A lysine close to the amino terminus marked the site addressed on KdsC, the 3-deoxy-D-manno-octulosonate 8-phosphate phosphatase of Gammaproteobacteria. Beside it lay nonpolar side chains and stretches of accessible backbone. An 86-residue minibinder was varied against this surface, each candidate being made from, and compared with, the best design so far (the parent). All structures and outcomes here were computed from a structural model, and although plausible, none was verified by measurement.

Target sequence: MINKIRDIKLIGFDVDGVFTDGKIYISEEGKESKVFHTQDGQGIRQLIDHGIKILVISGRDSTATKKRMQELGITDFFLGCREKKPIFQKKVSEYNFTLSDCAFVGDDMSDKDILEIVGFPIAVSNARESIKKICAYTTKNSGGNGAIREITDLIINQK

Starting binder: SLEKYRPEIYRLMRKVGRVYEEGKDLDAALRELLEFFRKHIPELEKDYDEIFRIMDEFVKKRGLPSSIFASMRKAFYEALFEYEEQ

This is the structural model for those sequences.
Amino acid sequence: MINKIRDIKLIGFDVDGVFTDGKIYISEEGKESKVFHTQDGQGIRQLIDHGIKILVISGRDSTATKKRMQELGITDFFLGCREKKPIFQKKVSEYNFTLSDCAFVGDDMSDKDILEIVGFPIAVSNARESIKKICAYTTKNSGGNGAIREITDLIINQK
Amino acid sequence: SLEKYRPEIYRLMRKVGRVYEEGKDLDAALRELLEFFRKHIPELEKDYDEIFRIMDEFVKKRGLPSSIFASMRKAFYEALFEYEEQ
């Protein structure tokens, strides 16, 4: 297994298509629902327990996402972001990490500029081909279906 | 050690940069870089942080886009994955 993933100090995640399968349920009243995977949640808690910094950045402002992040104990989450890269770089700098210390997990073109600069770029299996092509690793499991647990197992089991 | 290979890594990166600047297809230059990493990965497998630092500095100093960094990084990871599967 790649030794580099064992050296990661910070991992960033997109939400839609990564924590979720990318579907958004919208009621006639305009209320949004999302589906999250329980094994991914366990994996996130294991990262926190091992001192790995977690950063979540989403272009969509969703109450469901906010509640899930809070439930998991993720403190560094940023929703409704027009541009993800400046936020990512600011947080990396605040932790005194380099981009080489970082991984990011994405699925679509909004993640491309971050994936092009981090030390360990990761695509979920449901990601666009152009995203997969620039990533070091593509998960076997899809977003919302254990992709995050797969990644967290790789990080923790190799440390 | 990485020092042994540093001159050849720079030569290969300069070739990628020239091909990009000429507007030509990068496949052959990137394949040459990949083959270099395939050949030497047993000695370079743990030098990824320094190799990526060298690539990033080269790309920035030469005014190349981050997509060139990503392509060269991919060549290294492809060689590394193949080595670890053996």

The starting binder met the target with helices 3 and 4. Helix 3 faced that lysine, K4, together with target D7 and S100, while helix 4 ran from target E116 and I117 past F120 and A136 to the amino terminus.

The first candidate carried L80N in helix 4 and ranked far lower than the starting design. Binder L80 had no consistent contact with the target, yet the asparagine variant could not be placed reliably. Direct contacts did not explain this, though a polar residue with weaker helix propensity may have unsettled the helix.

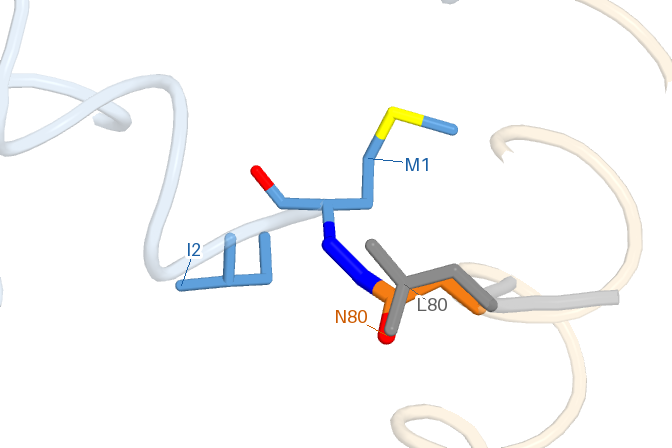
L80N near target M1 and I2, with the old side chain in gray, the new one in orange and target residues in blue. Throughout, dashed lines are the polar contacts of just the one model drawn; some don't hold up in repeat predictions, and the text doesn't count them.

With D49W in helix 3, predicted affinity fell sharply. The aspartate had formed a salt bridge with target K4 and a hydrogen bond with S100, although it sat near the like charge of D7. Tryptophan gave no dependable complex, suggesting that the lost polar contacts or added bulk outweighed any relief from repulsion.

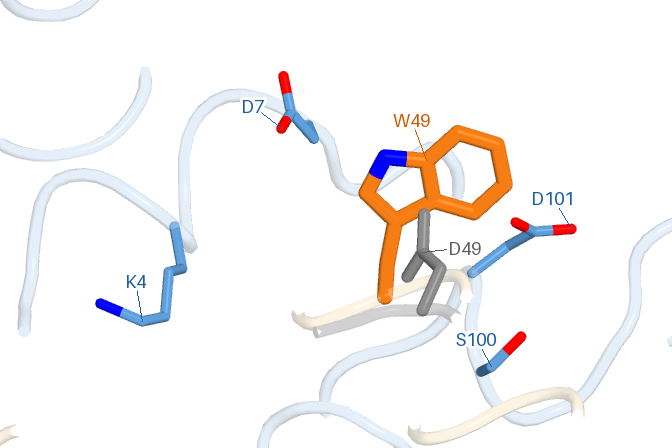
D49W beside target K4, D7, S100 and D101.

The neighboring swap, Y48W, was computed to be strongly unfavorable. Binder Y48 had rested against target K4 while hydrogen bonding to D7, and the variant's binding mode was uncertain. Tryptophan is still aromatic, but its larger ring lacks the hydroxyl and probably could not serve both partners.

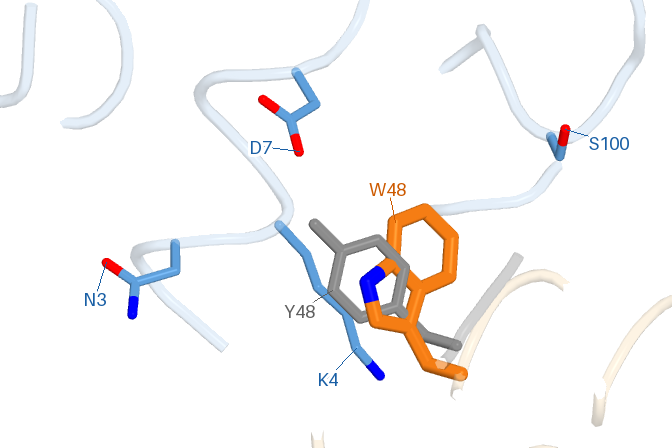
Y48W with target N3, K4, D7 and S100.

S66D and F69L, made together in helix 4, were expected to hurt considerably. In the parent, S66 hydrogen bonded to target E116 and F69 lay against I117. No convincing arrangement emerged for the candidate. Either an acid near E116 or reduced cover over I117 could have been responsible, and this pair did not separate them.

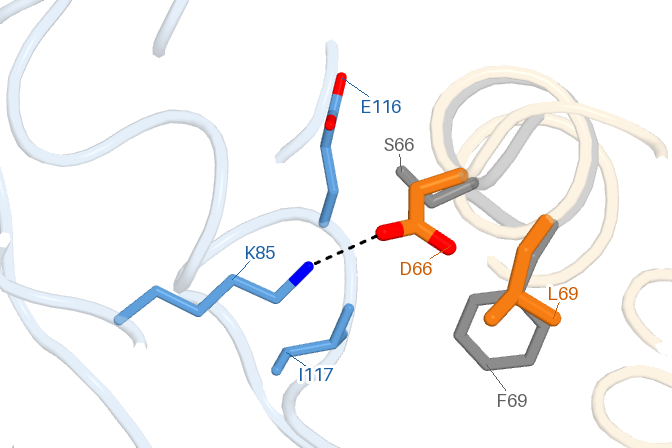
S66D and F69L facing target K85, E116 and I117.

Farther along helix 4, the combination of Y77L and F81D ranked much lower. Binder Y77 had contacted target K4, F120 and A136 and hydrogen bonded to the G119 backbone, while F81 touched I2 and A136. The candidate lacked a well-defined position, plausibly because it gave up both rings and a hydroxyl while bringing a charge to a nonpolar patch.

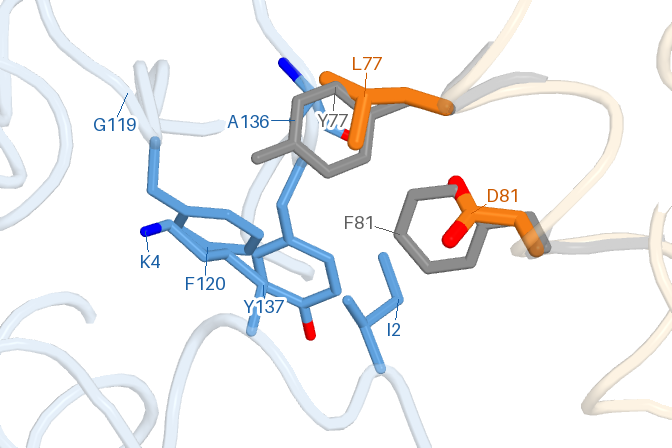
Y77L and F81D superimposed on the parent's pose, with target I2, K4, G119, F120, A136 and Y137.

Predicted affinity fell steeply with R73Q, in the middle of helix 4. The arginine had hydrogen bonded to the backbone of target L115, V118 and I134 and leaned on E116 and P121. Glutamine, shorter and uncharged, presumably could not span those backbone groups, and no trustworthy complex was obtained.

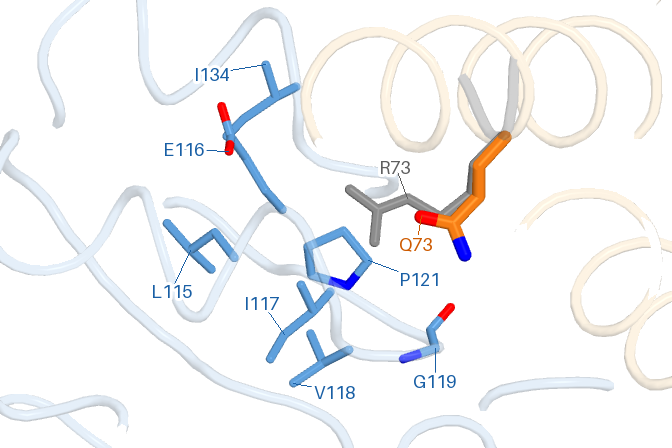
R73Q overlaid on the parent's pose, among target L115 to G119, P121 and I134.

The next candidate combined Y77E and E84V and was computed to be highly unfavorable. Binder E84, near the end of helix 4, had touched target M1 and hydrogen bonded to the backbone of M1 and I2. A valine side chain cannot make such bonds, and glutamate at 77 offered no ring to target F120 and A136. Either loss could account for the candidate's uncertain placement.

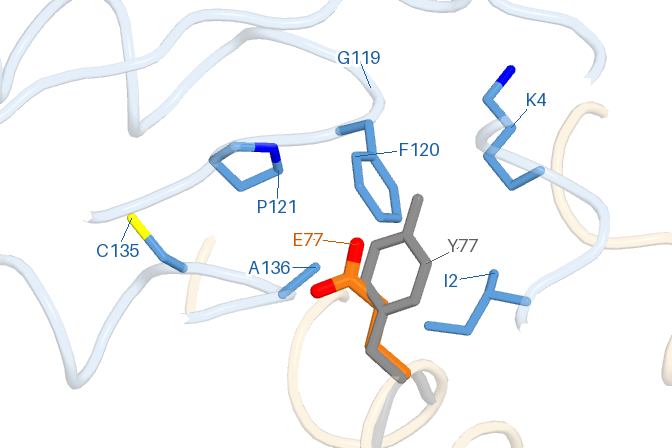
Y77E laid onto the parent's pose, with target residues including K4, G119, F120 and A136.

Pairing S66D with F81N raised predicted affinity. Binder D66 exchanged serine's hydrogen bond to target E116 for a salt bridge with K85 and contact with I117. N81 gave up phenylalanine's packing against I2 and A136 and instead hydrogen bonded to the A136 backbone. Binder Y48 also gained a bond to the backbone of target N3. Neither swap could be credited alone, but the result pointed to F69L as the likelier problem in the earlier pair containing S66D. This candidate became the parent.

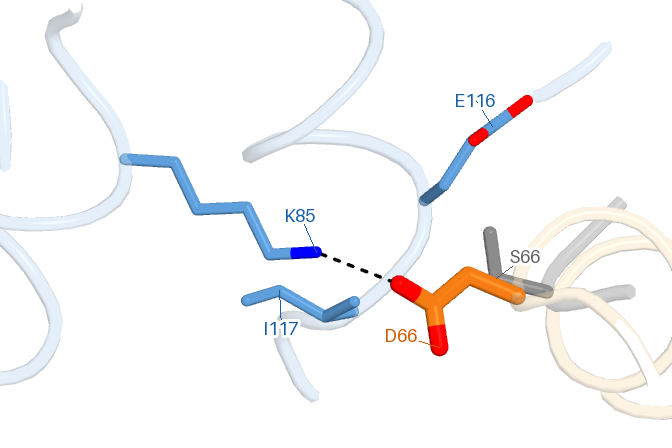
S66D alongside target K85, E116 and I117.

K46N, in a binder loop, and S67F, in helix 4, together ranked far lower than the new parent. Before and after the swaps, position 46 only grazed target N3 and position 67 only grazed E116. Binder Y48, however, lost both its packing and its backbone hydrogen bond with N3, so the damage may have been indirect.

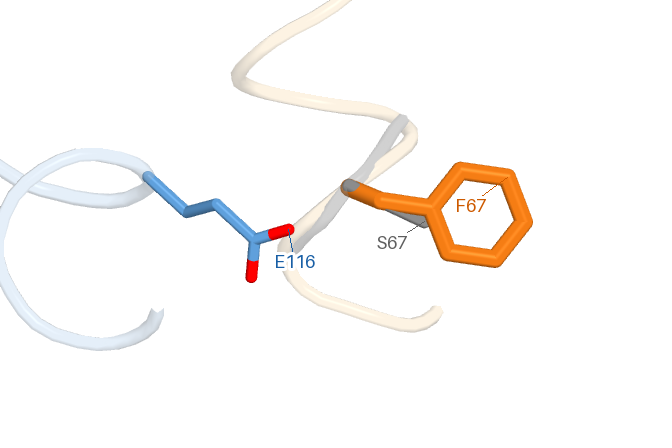
S67F next to target E116.

A candidate bearing D66A and F69E was expected to hurt greatly. It removed the acid paired with target K85 and replaced the ring lying on I117 with a carboxylate, leaving the complex poorly defined. A negative charge beside nonpolar I117 and acidic E116 seemed a poor match, although its cost could not be separated from that of the lost salt bridge.

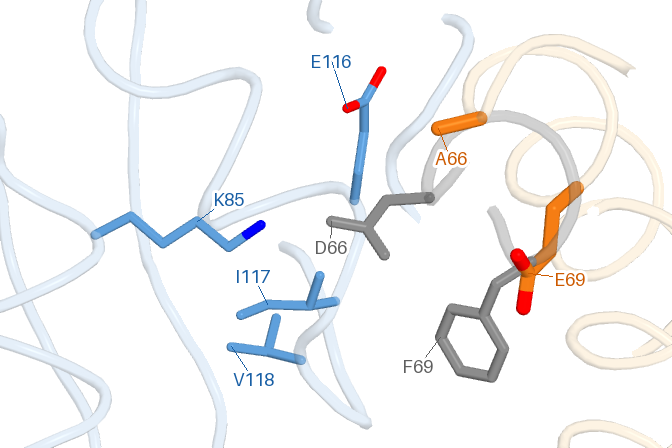
D66A and F69E with target K85, E116, I117 and V118.

E84D, which shortened the acid by one methylene, was computed to be favorable. Aspartate kept a hydrogen bond to the backbone of target M1 but gave up the bond to I2 and the packing against M1, which binder N81 now touched. These contacts did not clearly explain the gain, though the target's terminus may have settled more comfortably against the helix. The swap was carried forward with S66D and F81N.

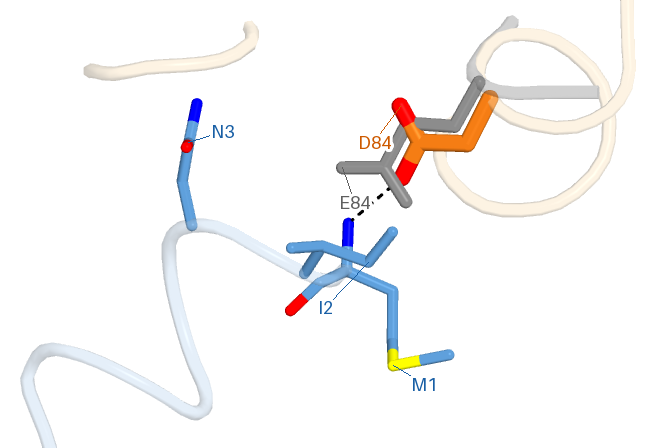
E84D at target M1, I2 and N3.

The charge-conserving swap R73K ranked much lower. Lysine yielded no reliable counterpart to arginine's bonds with the backbone of target L115, V118 and I134. Taken with R73Q, this suggested that neither polarity nor positive charge sufficed, and that the site favored the broad guanidinium group, which can donate hydrogen bonds in several directions.

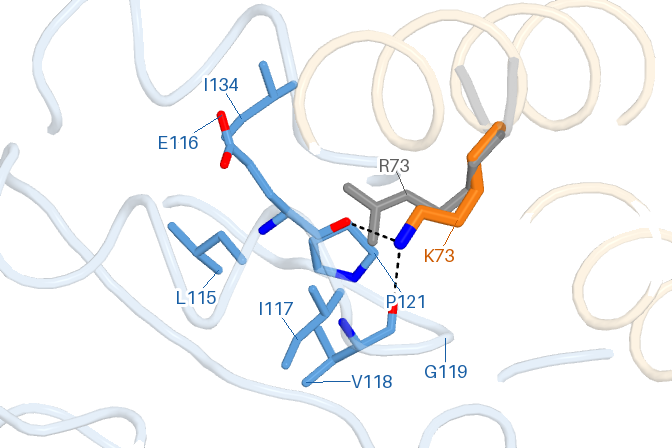
R73K among target L115 to G119, P121 and I134.

When L80R and D84L were introduced together, predicted affinity fell markedly. In this parent, L80 lay against target M1 and D84 hydrogen bonded to its backbone. The swaps made a nonpolar position charged and an acidic one nonpolar, and the binder no longer had a clear seat. Both changes plausibly disturbed the fit around the target's amino terminus.

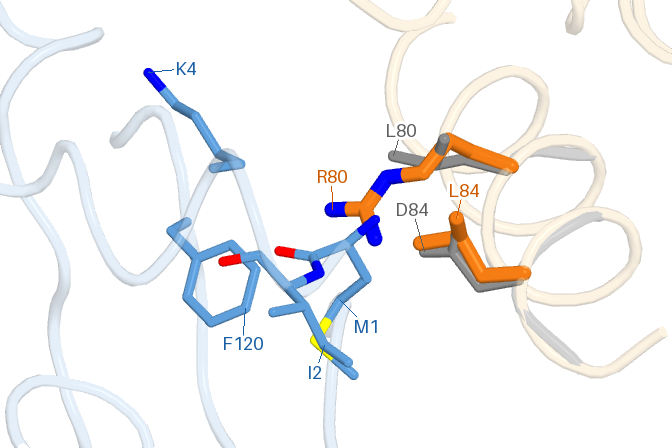
L80R and D84L superimposed on the parent's pose, near target M1, I2, K4 and F120.

F52W in helix 3, combined with Y77T, was computed to be very unfavorable. Binder F52 had only brushed target S100 and G119, whereas Y77 was closely engaged with K4, G119, F120 and A136. The new contacts could not be established. Threonine was probably too small to fill the tyrosine's space, but crowding by W52 remained possible.

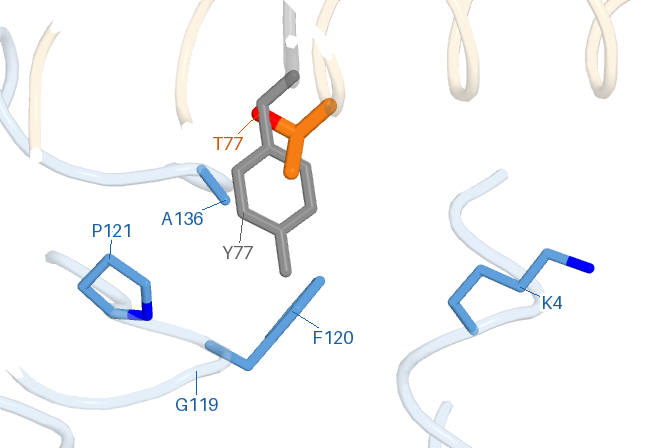
Y77T with target K4, G119, F120, P121 and A136.

The charge reversals K46D and K74E were expected to hurt severely. Binder K46 made only glancing contact with target N3, while K74, in helix 4, ran along K133 and hydrogen bonded to the C135 backbone. Glutamate cannot donate such a bond to a carbonyl, which may explain why no credible complex resulted, although K46D could have contributed.

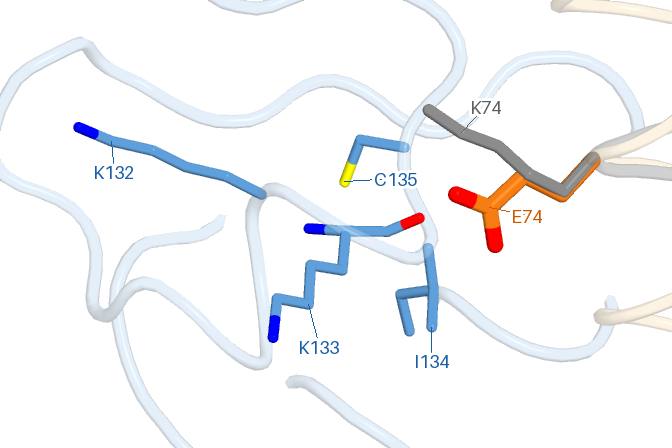
K74E overlaid on the parent's pose, beside target K132, K133, I134 and C135.

K74V, made alone, ranked far lower than the parent. Its placement was unresolved, and valine has neither the reach to follow target K133 nor an amine for the C135 backbone. Losing the lysine thus appeared costly even without an added acid, though valine's low helix propensity may also have mattered.

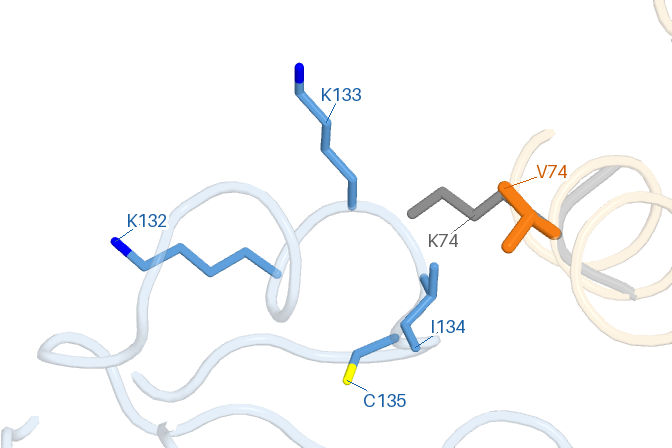
K74V laid onto the parent's pose, with target K132 to C135.

Y77W together with the reversion D84E ranked higher. Tryptophan retained the tyrosine's contacts with target K4, F120 and A136 and its bond to the G119 backbone, and it also reached M1. E84 hydrogen bonded to the backbone of M1, I2 and N3 and rested against N3.

The surroundings rearranged as well. Binder E45 took over the salt bridge to target K4 from D49, binder Y48 and F52 came against target F120 and G119 respectively, and binder L80 and N81 stopped packing against M1. A larger ring that still donates a hydrogen bond plausibly suited this spot, but its contribution was not isolated from that of E84. Both swaps passed into the parent.

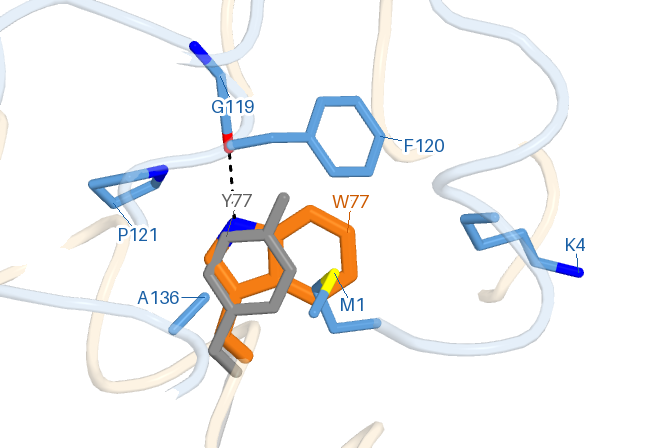
Y77W among target M1, K4, G119, F120, P121 and A136.

With Y48E in helix 3, predicted affinity fell substantially. Glutamate stayed against target K4 and formed a salt bridge with it, but lost the tyrosine's contact with F120 and hydrogen bond to D7. Binder D49 regained its bridge to K4 while losing its bond to S100, E45 lost its bridge, and F52 parted from target G119. New contacts from binder R73 to the E116 backbone and from K74 to K133 did not compensate. An extra acid near K4 was apparently a poor substitute for the phenol ring.

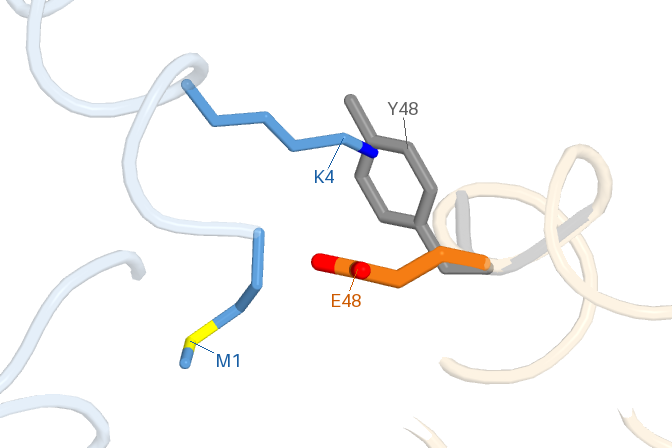
Y48E near target M1 and K4, with the parent laid onto the candidate's pose.

The best design overall was the candidate made with Y77W and D84E. Because position 84 had returned to glutamate, it differed from the start only by S66D, Y77W and F81N. It ranked far higher than the starting binder, and its interface was predicted with confidence.

Final binder: SLEKYRPEIYRLMRKVGRVYEEGKDLDAALRELLEFFRKHIPELEKDYDEIFRIMDEFVKKRGLPDSIFASMRKAFWEALNEYEEQ

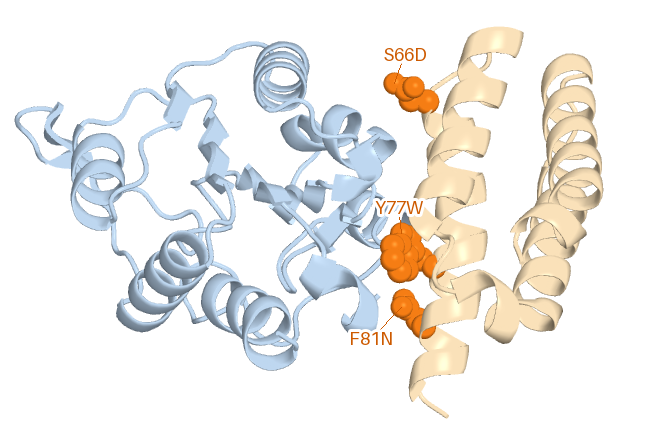
The whole final complex, with the target in pale blue, the binder in pale orange and the side chains that differ from the start as orange spheres.

Taken together, the predictions favored a binder that hydrogen bonded to the target's accessible backbone and covered the adjacent nonpolar surface with aromatic rings. Single swaps gave the clearest support for arginine at binder position 73, facing the backbone of target L115, V118 and I134, and for lysine at 74, facing that of K133 and C135. They also supported tyrosine at 48 against target K4, D7 and F120, aspartate over tryptophan at 49 beside S100, and leucine over asparagine at 80.

Paired swaps pointed, less directly, to a large aromatic hydrogen-bond donor at binder position 77, phenylalanine at 69 over target I117, aspartate at 66 opposite K85, and asparagine at 81 beside the A136 backbone. At 84, both aspartate and glutamate engaged the target's amino-terminal backbone in favored designs. The predictions disfavored shortening the basic side chains at 73 and 74 or replacing the tyrosine at 48, even for an added salt bridge, along with combinations that removed the ring at 69 or 77 or made position 84 nonpolar.